Designing a minibinder against an Acinetobacter ABC transporter substrate-binding protein

The target is an ABC transporter substrate-binding protein, or possibly one domain of it, from the Acinetobacter calcoaceticus/baumannii complex. The site runs along a strand near the beginning of the chain and takes in neighbouring loops and a helix.

Target sequence: AWESAICVNKVELEKRKLPIPKTWEVLTNPNYKNLIVMPNPASSGTGYLDVTAWMQIWGEKQAWDYMQALDQNISQYPHSGSKPCKRAAQGEIPIGISFGYPA

Starting 80-residue minibinder: DEDEVKFILEVIAHDRFLSKSTGKYNLIRVTFDFIFDENGNLIDVELVSVEFADPNQRFDEEVREFVDKMKEEFIEMLTN

The two are predicted to dock like this:
Amino acid sequence: AWESAICVNKVELEKRKLPIPKTWEVLTNPNYKNLIVMPNPASSGTGYLDVTAWMQIWGEKQAWDYMQALDQNISQYPHSGSKPCKRAAQGEIPIGISFGYPA
Amino acid sequence: DEDEVKFILEVIAHDRFLSKSTGKYNLIRVTFDFIFDENGNLIDVELVSVEFADPNQRFDEEVREFVDKMKEEFIEMLTN
Repeated sequence: AWESAICVNKVELEKRKLPIPKTWEVLTNPNYKNLIVMPNPASSGTGYLDVTAWMQIWGEKQAWDYMQALDQNISQYPHSGSKPCKRAAQGEIPIGISFGYPA
Repeated sequence: DEDEVKFILEVIAHDRFLSKSTGKYNLIRVTFDFIFDENGNLIDVELVSVEFADPNQRFDEEVREFVDKMKEEFIEMLTN
């Protein structure tokens, strides 16, 4: 299984004339306001894994700043790790963040 | 320039790959394009790129099997 993924509906972003995000950092750009769905990190173990990964990569302060900036772009925080990418594939939103886990 | 509308989901996945030749984990980033028809059926999957943090890691049979397994896991997630 993968640890994390960014799922991007290219057709939906092209319709909005927005660039395809290639890195975690660009997802905080306000041009993506309300266009990102991610699993709820406060209510699920798989959502918590992304938070801990960001802390290990950037340190606690920078991960917190990233989460606050990202929150402005999040439209929904479902409790399922698979729903964000499924919704992006269906064209419901252009960007889904996913967490992998072995089960 | 066709009338046909397709959805393309680009998935940029990050994982740790255990190299049997070194016994160490290498960070891997795998990018797929999942191509759906206008009814939402998955009709094609393209491997766009495989990138490693360690530039000496080669795309060998072990890596191919790892990437193929990851592809199958995403197919299951996206179609179930």

All structures and binding effects here are model predictions, so experiments might show something different.

The binder's first strand pairs with the target backbone between E3 and K10, while its helix lies against target W2 and C85. Substitutions always refer to the binder, and each candidate is compared with the parent sequence, the best design up to that point.

The first candidate is V5P+F7Q+H14Q, and its predicted effect is positive. Binder F7 only grazes the target, whereas Q7 hydrogen-bonds to target N9. Binder Q14 keeps the backbone pairing but gives up histidine's contact with target W24, and P5 merely brushes target V11. The new hydrogen bond is a plausible contributor, though it is not tested alone. This becomes the parent sequence.

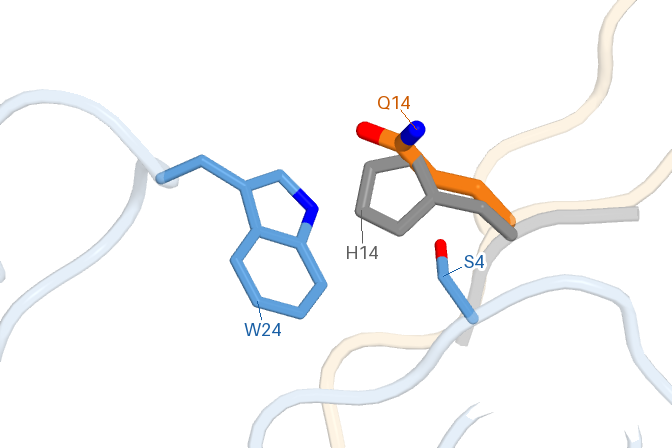
H14Q beside target S4 and W24, with the old side chain gray, the new one orange and target residues blue. Here and below, any dashes link polar atoms that lie close in one sampled model; a bond that most other predictions lack is treated as absent in the text.

For L9W+V11F+I12D+F74V, the predicted effect is negative. The new aromatics reach target C85, W2 and A5, but W9 leaves target V8 and N9, and D12 no longer lies against target K22. Binder F36 and L78 also lose their hold on the target helix, suggesting that the larger rings displace their neighbours. The parent sequence stays.

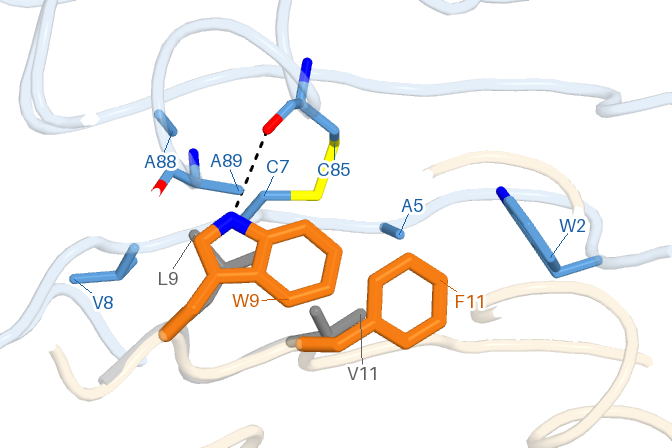
L9W and V11F among target W2, A5, C7, V8, C85, A88 and A89.

P5V+E10Y+R29K+I43L has an essentially neutral predicted effect and is not kept. Binder E10 forms salt bridges with target K10 and K22. Tyrosine gives these up but spreads over target V8, K10, I20 and K22, so packing may compensate for the lost charge. The other substituted positions make little or no contact.

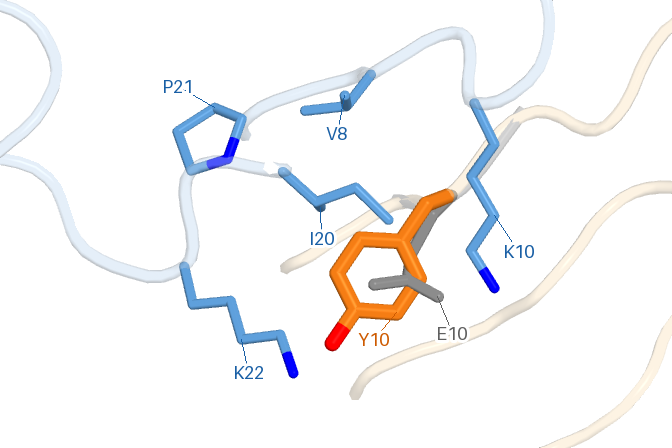
E10Y with target V8, K10, I20, P21 and K22.

With Q7N+L18H+N41K, the prediction is about unchanged. The shorter amide at binder position 7 still hydrogen-bonds to target N9, and positions 18 and 41 have no stable contact before or after. The parent sequence is retained.

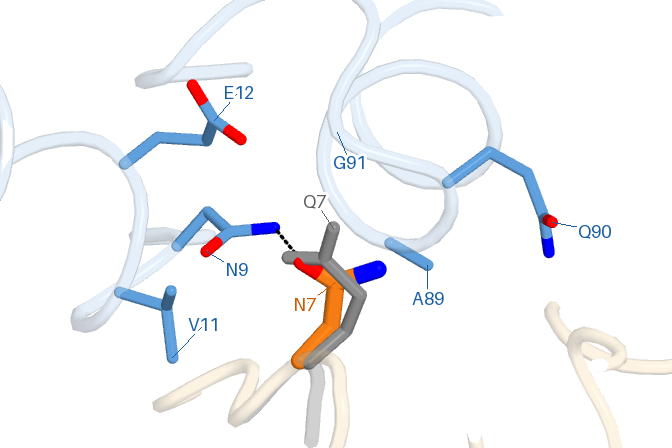
Q7N near target N9, V11, E12, A89, Q90 and G91.

I8D+V11K+D15N+R16A has a strongly negative predicted effect. Binder position 8 loses its backbone bond and packing with target K10, position 11 leaves target C7, and position 15 leaves target W2. Alanine cannot make the salt bridge that binder R16 forms with target E3. The pose shifts, probably because the strand is loosened at both ends and in the middle, and the candidate is dropped.

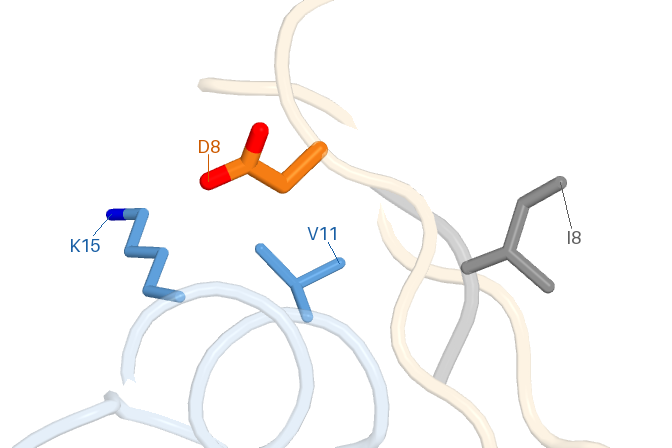
I8D near target V11 and K15, with the old binder laid onto the new pose.

The predicted effect of L9F+A13I+D15Q+E73I is also strongly negative. Binder F9 adds target C85 to its contacts, I13 reaches target W2, and Q15 removes a negative charge near target E3. However, binder Q14 loses its backbone bond to E3, position 73 its bond to target A1, and F36 and M77 their contacts with target A89 and C85. Added bulk may be disturbing the fit, and the parent sequence stands.

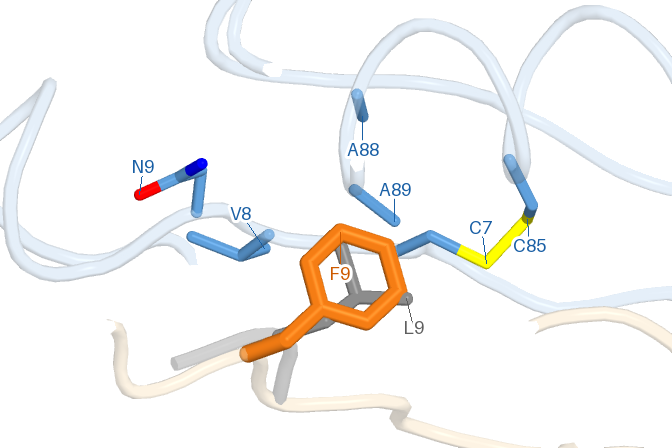
L9F among target C7, V8, N9, C85, A88 and A89.

K6R+V11T+F36L+F74M is close to neutral in its predicted effect. Threonine, branched like valine, still meets target C7, and L36 still covers target A89. Methionine keeps target W2 while letting go of A5, and position 6 remains peripheral. These conservative replacements seem tolerated, but they are not carried forward.

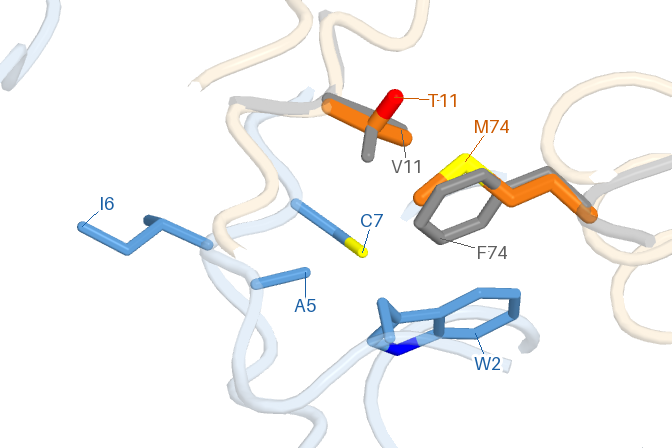
V11T and F74M beside target W2, A5, I6 and C7.

Q7N+Q14F+R29K+M77F gives a positive predicted effect. Binder F14 keeps the backbone pairing and lays its ring against target I6 and W24. Binder F77 retains methionine's contacts with target W2, S82 and C85 and extends to S98. Binder K29 now hydrogen-bonds to the backbone of target K22, while I12 moves from that residue to target I6. Q7N and R29K each appeared in a neutral candidate, so the phenylalanines, covering largely hydrophobic surface, are the likelier contributors. All four substitutions enter the parent sequence.

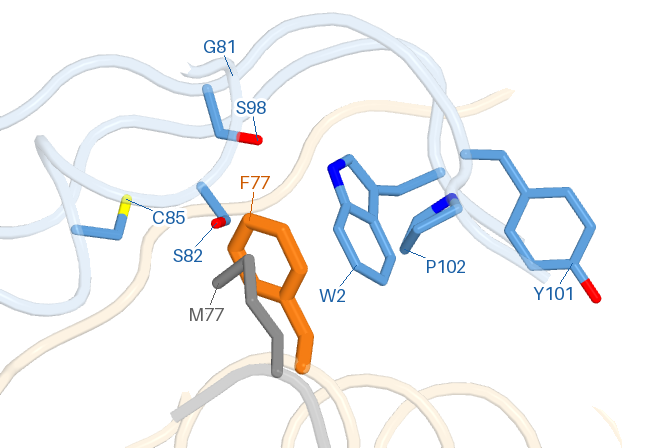
M77F with target W2, G81, S82, C85, S98, Y101 and P102.

For R16M+K29A+E73L+L78M, the effect is predicted to be negative. The salt bridge to target E3 disappears, as do the hydrogen bonds to the backbone of target K22 and A1. Binder M78 gains target K86, but F77 slips off target C85. Nonpolar side chains apparently do not make up for these polar links, and the candidate is set aside.

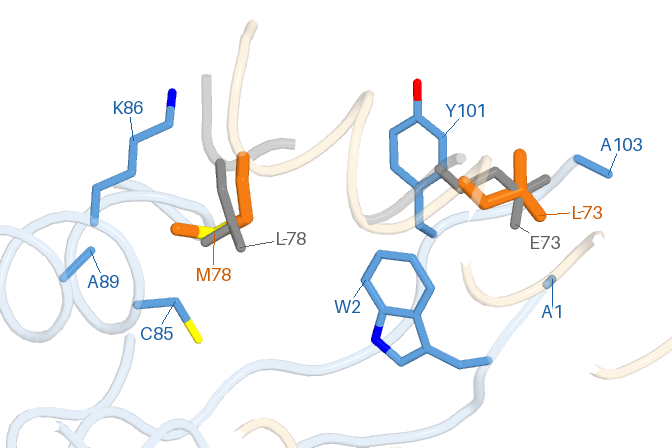
E73L and L78M near target A1, W2, C85, K86, A89, Y101 and A103.

A large negative predicted effect follows from V11A+I12F+D33N+F74T. Alanine hardly reaches target C7, and neutral N33 loses the salt bridge to target K10. Binder T74 hydrogen-bonds to target W2 in place of the ring's packing. Binder F12 adds target P21 and K22, but this seems too little to offset the losses, so the parent sequence holds.

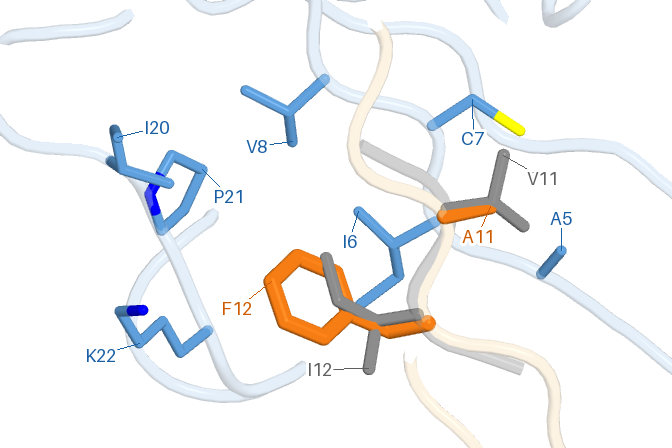
I12F and V11A with target A5, I6, C7, V8, I20, P21 and K22.

P5G+F14R+E73V+F74S comes out with a negative predicted effect and is discarded. Binder R14 preserves the backbone bonds but does not cover target I6 and W24. Valine cannot hydrogen-bond to target A1, and S74 touches target W2 without reaching A5. With position 5 out of contact, the cost plausibly lies in the lost rings and hydrogen bond.

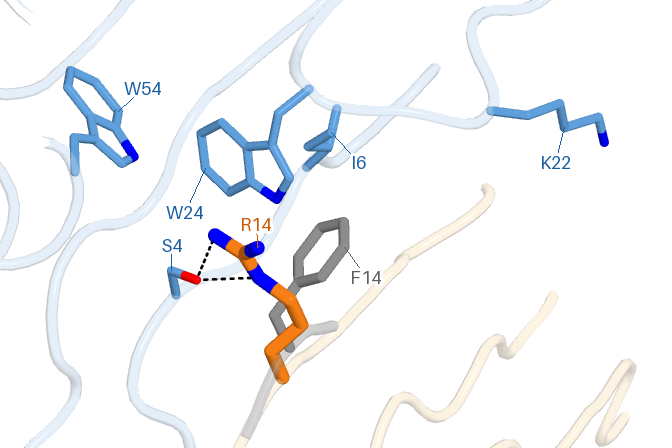
F14R near target S4, I6, K22, W24 and W54.

With P5V+K6A+N7Q+E10W, the predicted effect is sharply negative. Binder W10 lies against target K10, I20 and K22 without the salt bridges and, unlike the earlier tyrosine, does not pack against target V8. Binder Q7 still bonds to target N9, and positions 5 and 6 are marginal. Tryptophan may be a poor fit, although the contacts do not explain so large a drop. The parent sequence is unchanged.

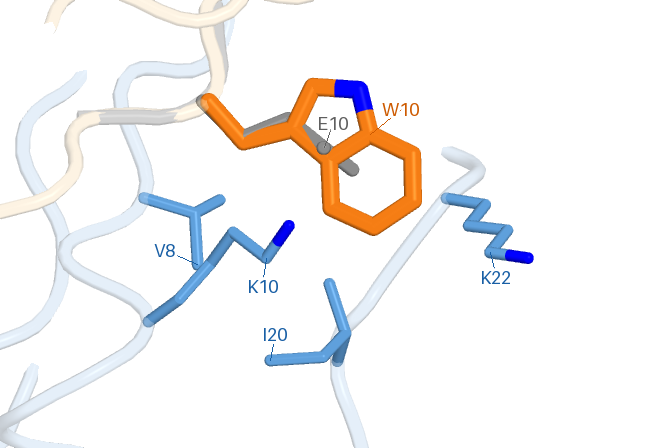
E10W beside target V8, K10, I20 and K22.

K6V+I8L+L9Y+L78R likewise has a strongly negative predicted effect and is not adopted. Binder L8 behaves like isoleucine, but Y9 loses target V8, and R78 moves from target C85 to A89. Binder V11 and F36 lose target C7 and A89. As with the other aromatics at position 9, the ring may crowd out F36, and a charged arginine is an unlikely match for this nonpolar patch.

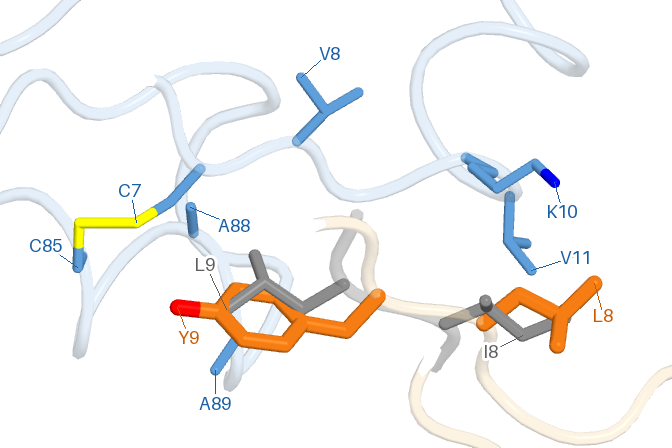
L9Y and I8L with target C7, V8, K10, V11, C85, A88 and A89.

The predicted effect of P5V+N7Q+E10Y+N56E is negative. Tyrosine again exchanges the salt bridges to target K10 and K22 for packing, Q7 keeps its bond to target N9, and positions 5 and 56 make no stable contact. P5V and E10Y were part of a neutral candidate on an earlier parent sequence, and the contacts do not account for the difference. The current parent sequence stays.

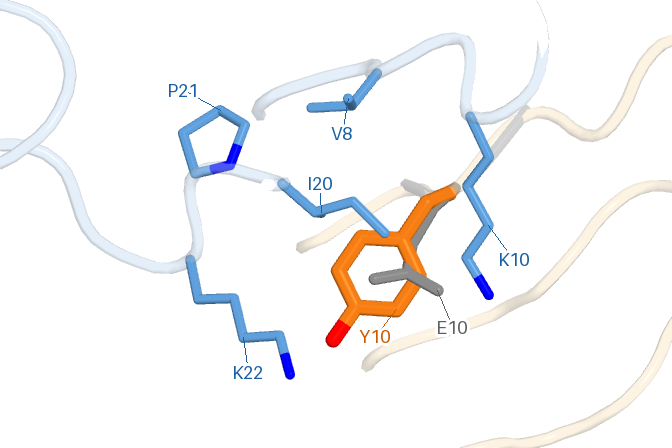
E10Y against target V8, K10, I20, P21 and K22.

L9I+D15N+G40L yields a negative predicted effect. Isoleucine keeps target A89 and meets N9, but loses C7, V8 and A88, which suggests that leucine's shape matters as well as its hydrophobicity. Binder N15 gains a hydrogen bond to the backbone of target A1, and L40 rests against target Q90, yet the candidate does not replace the parent sequence.

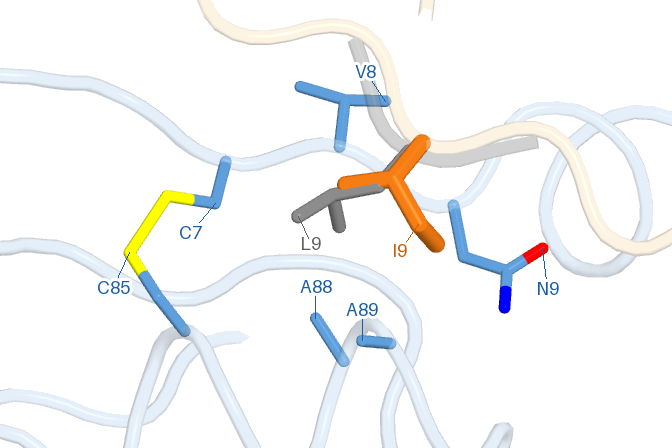
L9I among target C7, V8, N9, C85, A88 and A89.

For A13Q+F36E+L78Y+N80D, the predicted effect is strongly negative. Charged E36 scarcely reaches target A89, which phenylalanine covered. Binder Y78 keeps target C85 and adds K86, but F77 loses target C85 and S98, and F74 loses target A5. Positions 13 and 80 make little contact. The binder helix appears less well seated, and these substitutions are left behind.

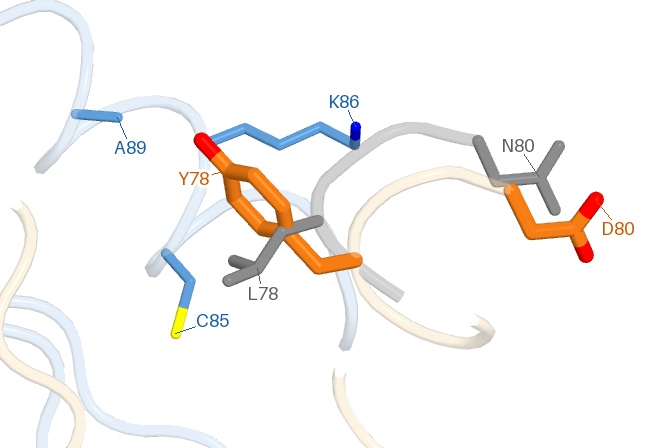
L78Y and N80D near target C85, K86 and A89.

I8Y+F14G+F74E has a large negative predicted effect and is not kept. Binder Y8 holds target K10 and adds V11. Glycine retains the backbone pairing but leaves target I6 and W24 uncovered and tends to destabilize a strand, while E74 puts a charge against target W2. Removing both phenylalanines probably outweighs the added contact.

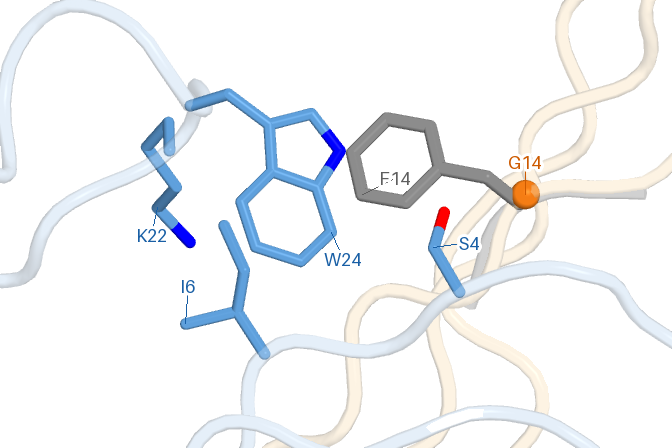
F14G beside target S4, I6, K22 and W24.

The best design overall carries V5P+F7N+H14F+R29K+M77F relative to the start. Its predicted binding is far better, and its modelled interface is confident.

Final sequence: DEDEPKNILEVIAFDRFLSKSTGKYNLIKVTFDFIFDENGNLIDVELVSVEFADPNQRFDEEVREFVDKMKEEFIEFLTN

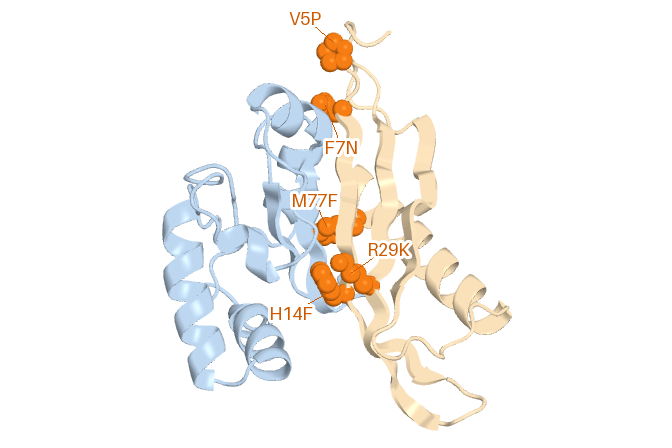
The final complex, with the target pale blue, the binder pale orange and the side chains that differ from the start as orange spheres.

The predictions favor a binder strand that pairs with the target backbone through positions 8, 10, 12 and 14. Along it they favor an amide at 7 for target N9, leucine at 9 for target C7, V8, A88 and A89, a small branched residue at 11 for target C7, and isoleucine at 12 and phenylalanine at 14 for the surface around target I6 and W24. Large nonpolar side chains suit binder positions 36, 74, 77 and 78, covering target A89, W2 and C85. Around these, the favored design keeps E10 and D33 facing the target lysines, R16 facing target E3, and K29 and E73 bonding to the target backbone.

Since substitutions came in groups, these preferences are inferences. The predictions argue against aromatics or isoleucine at binder position 9, tryptophan at 10, small or charged residues at 74, new charges at 8, 11, 36 or 78, and extra contacts gained at the expense of a neighbour's packing.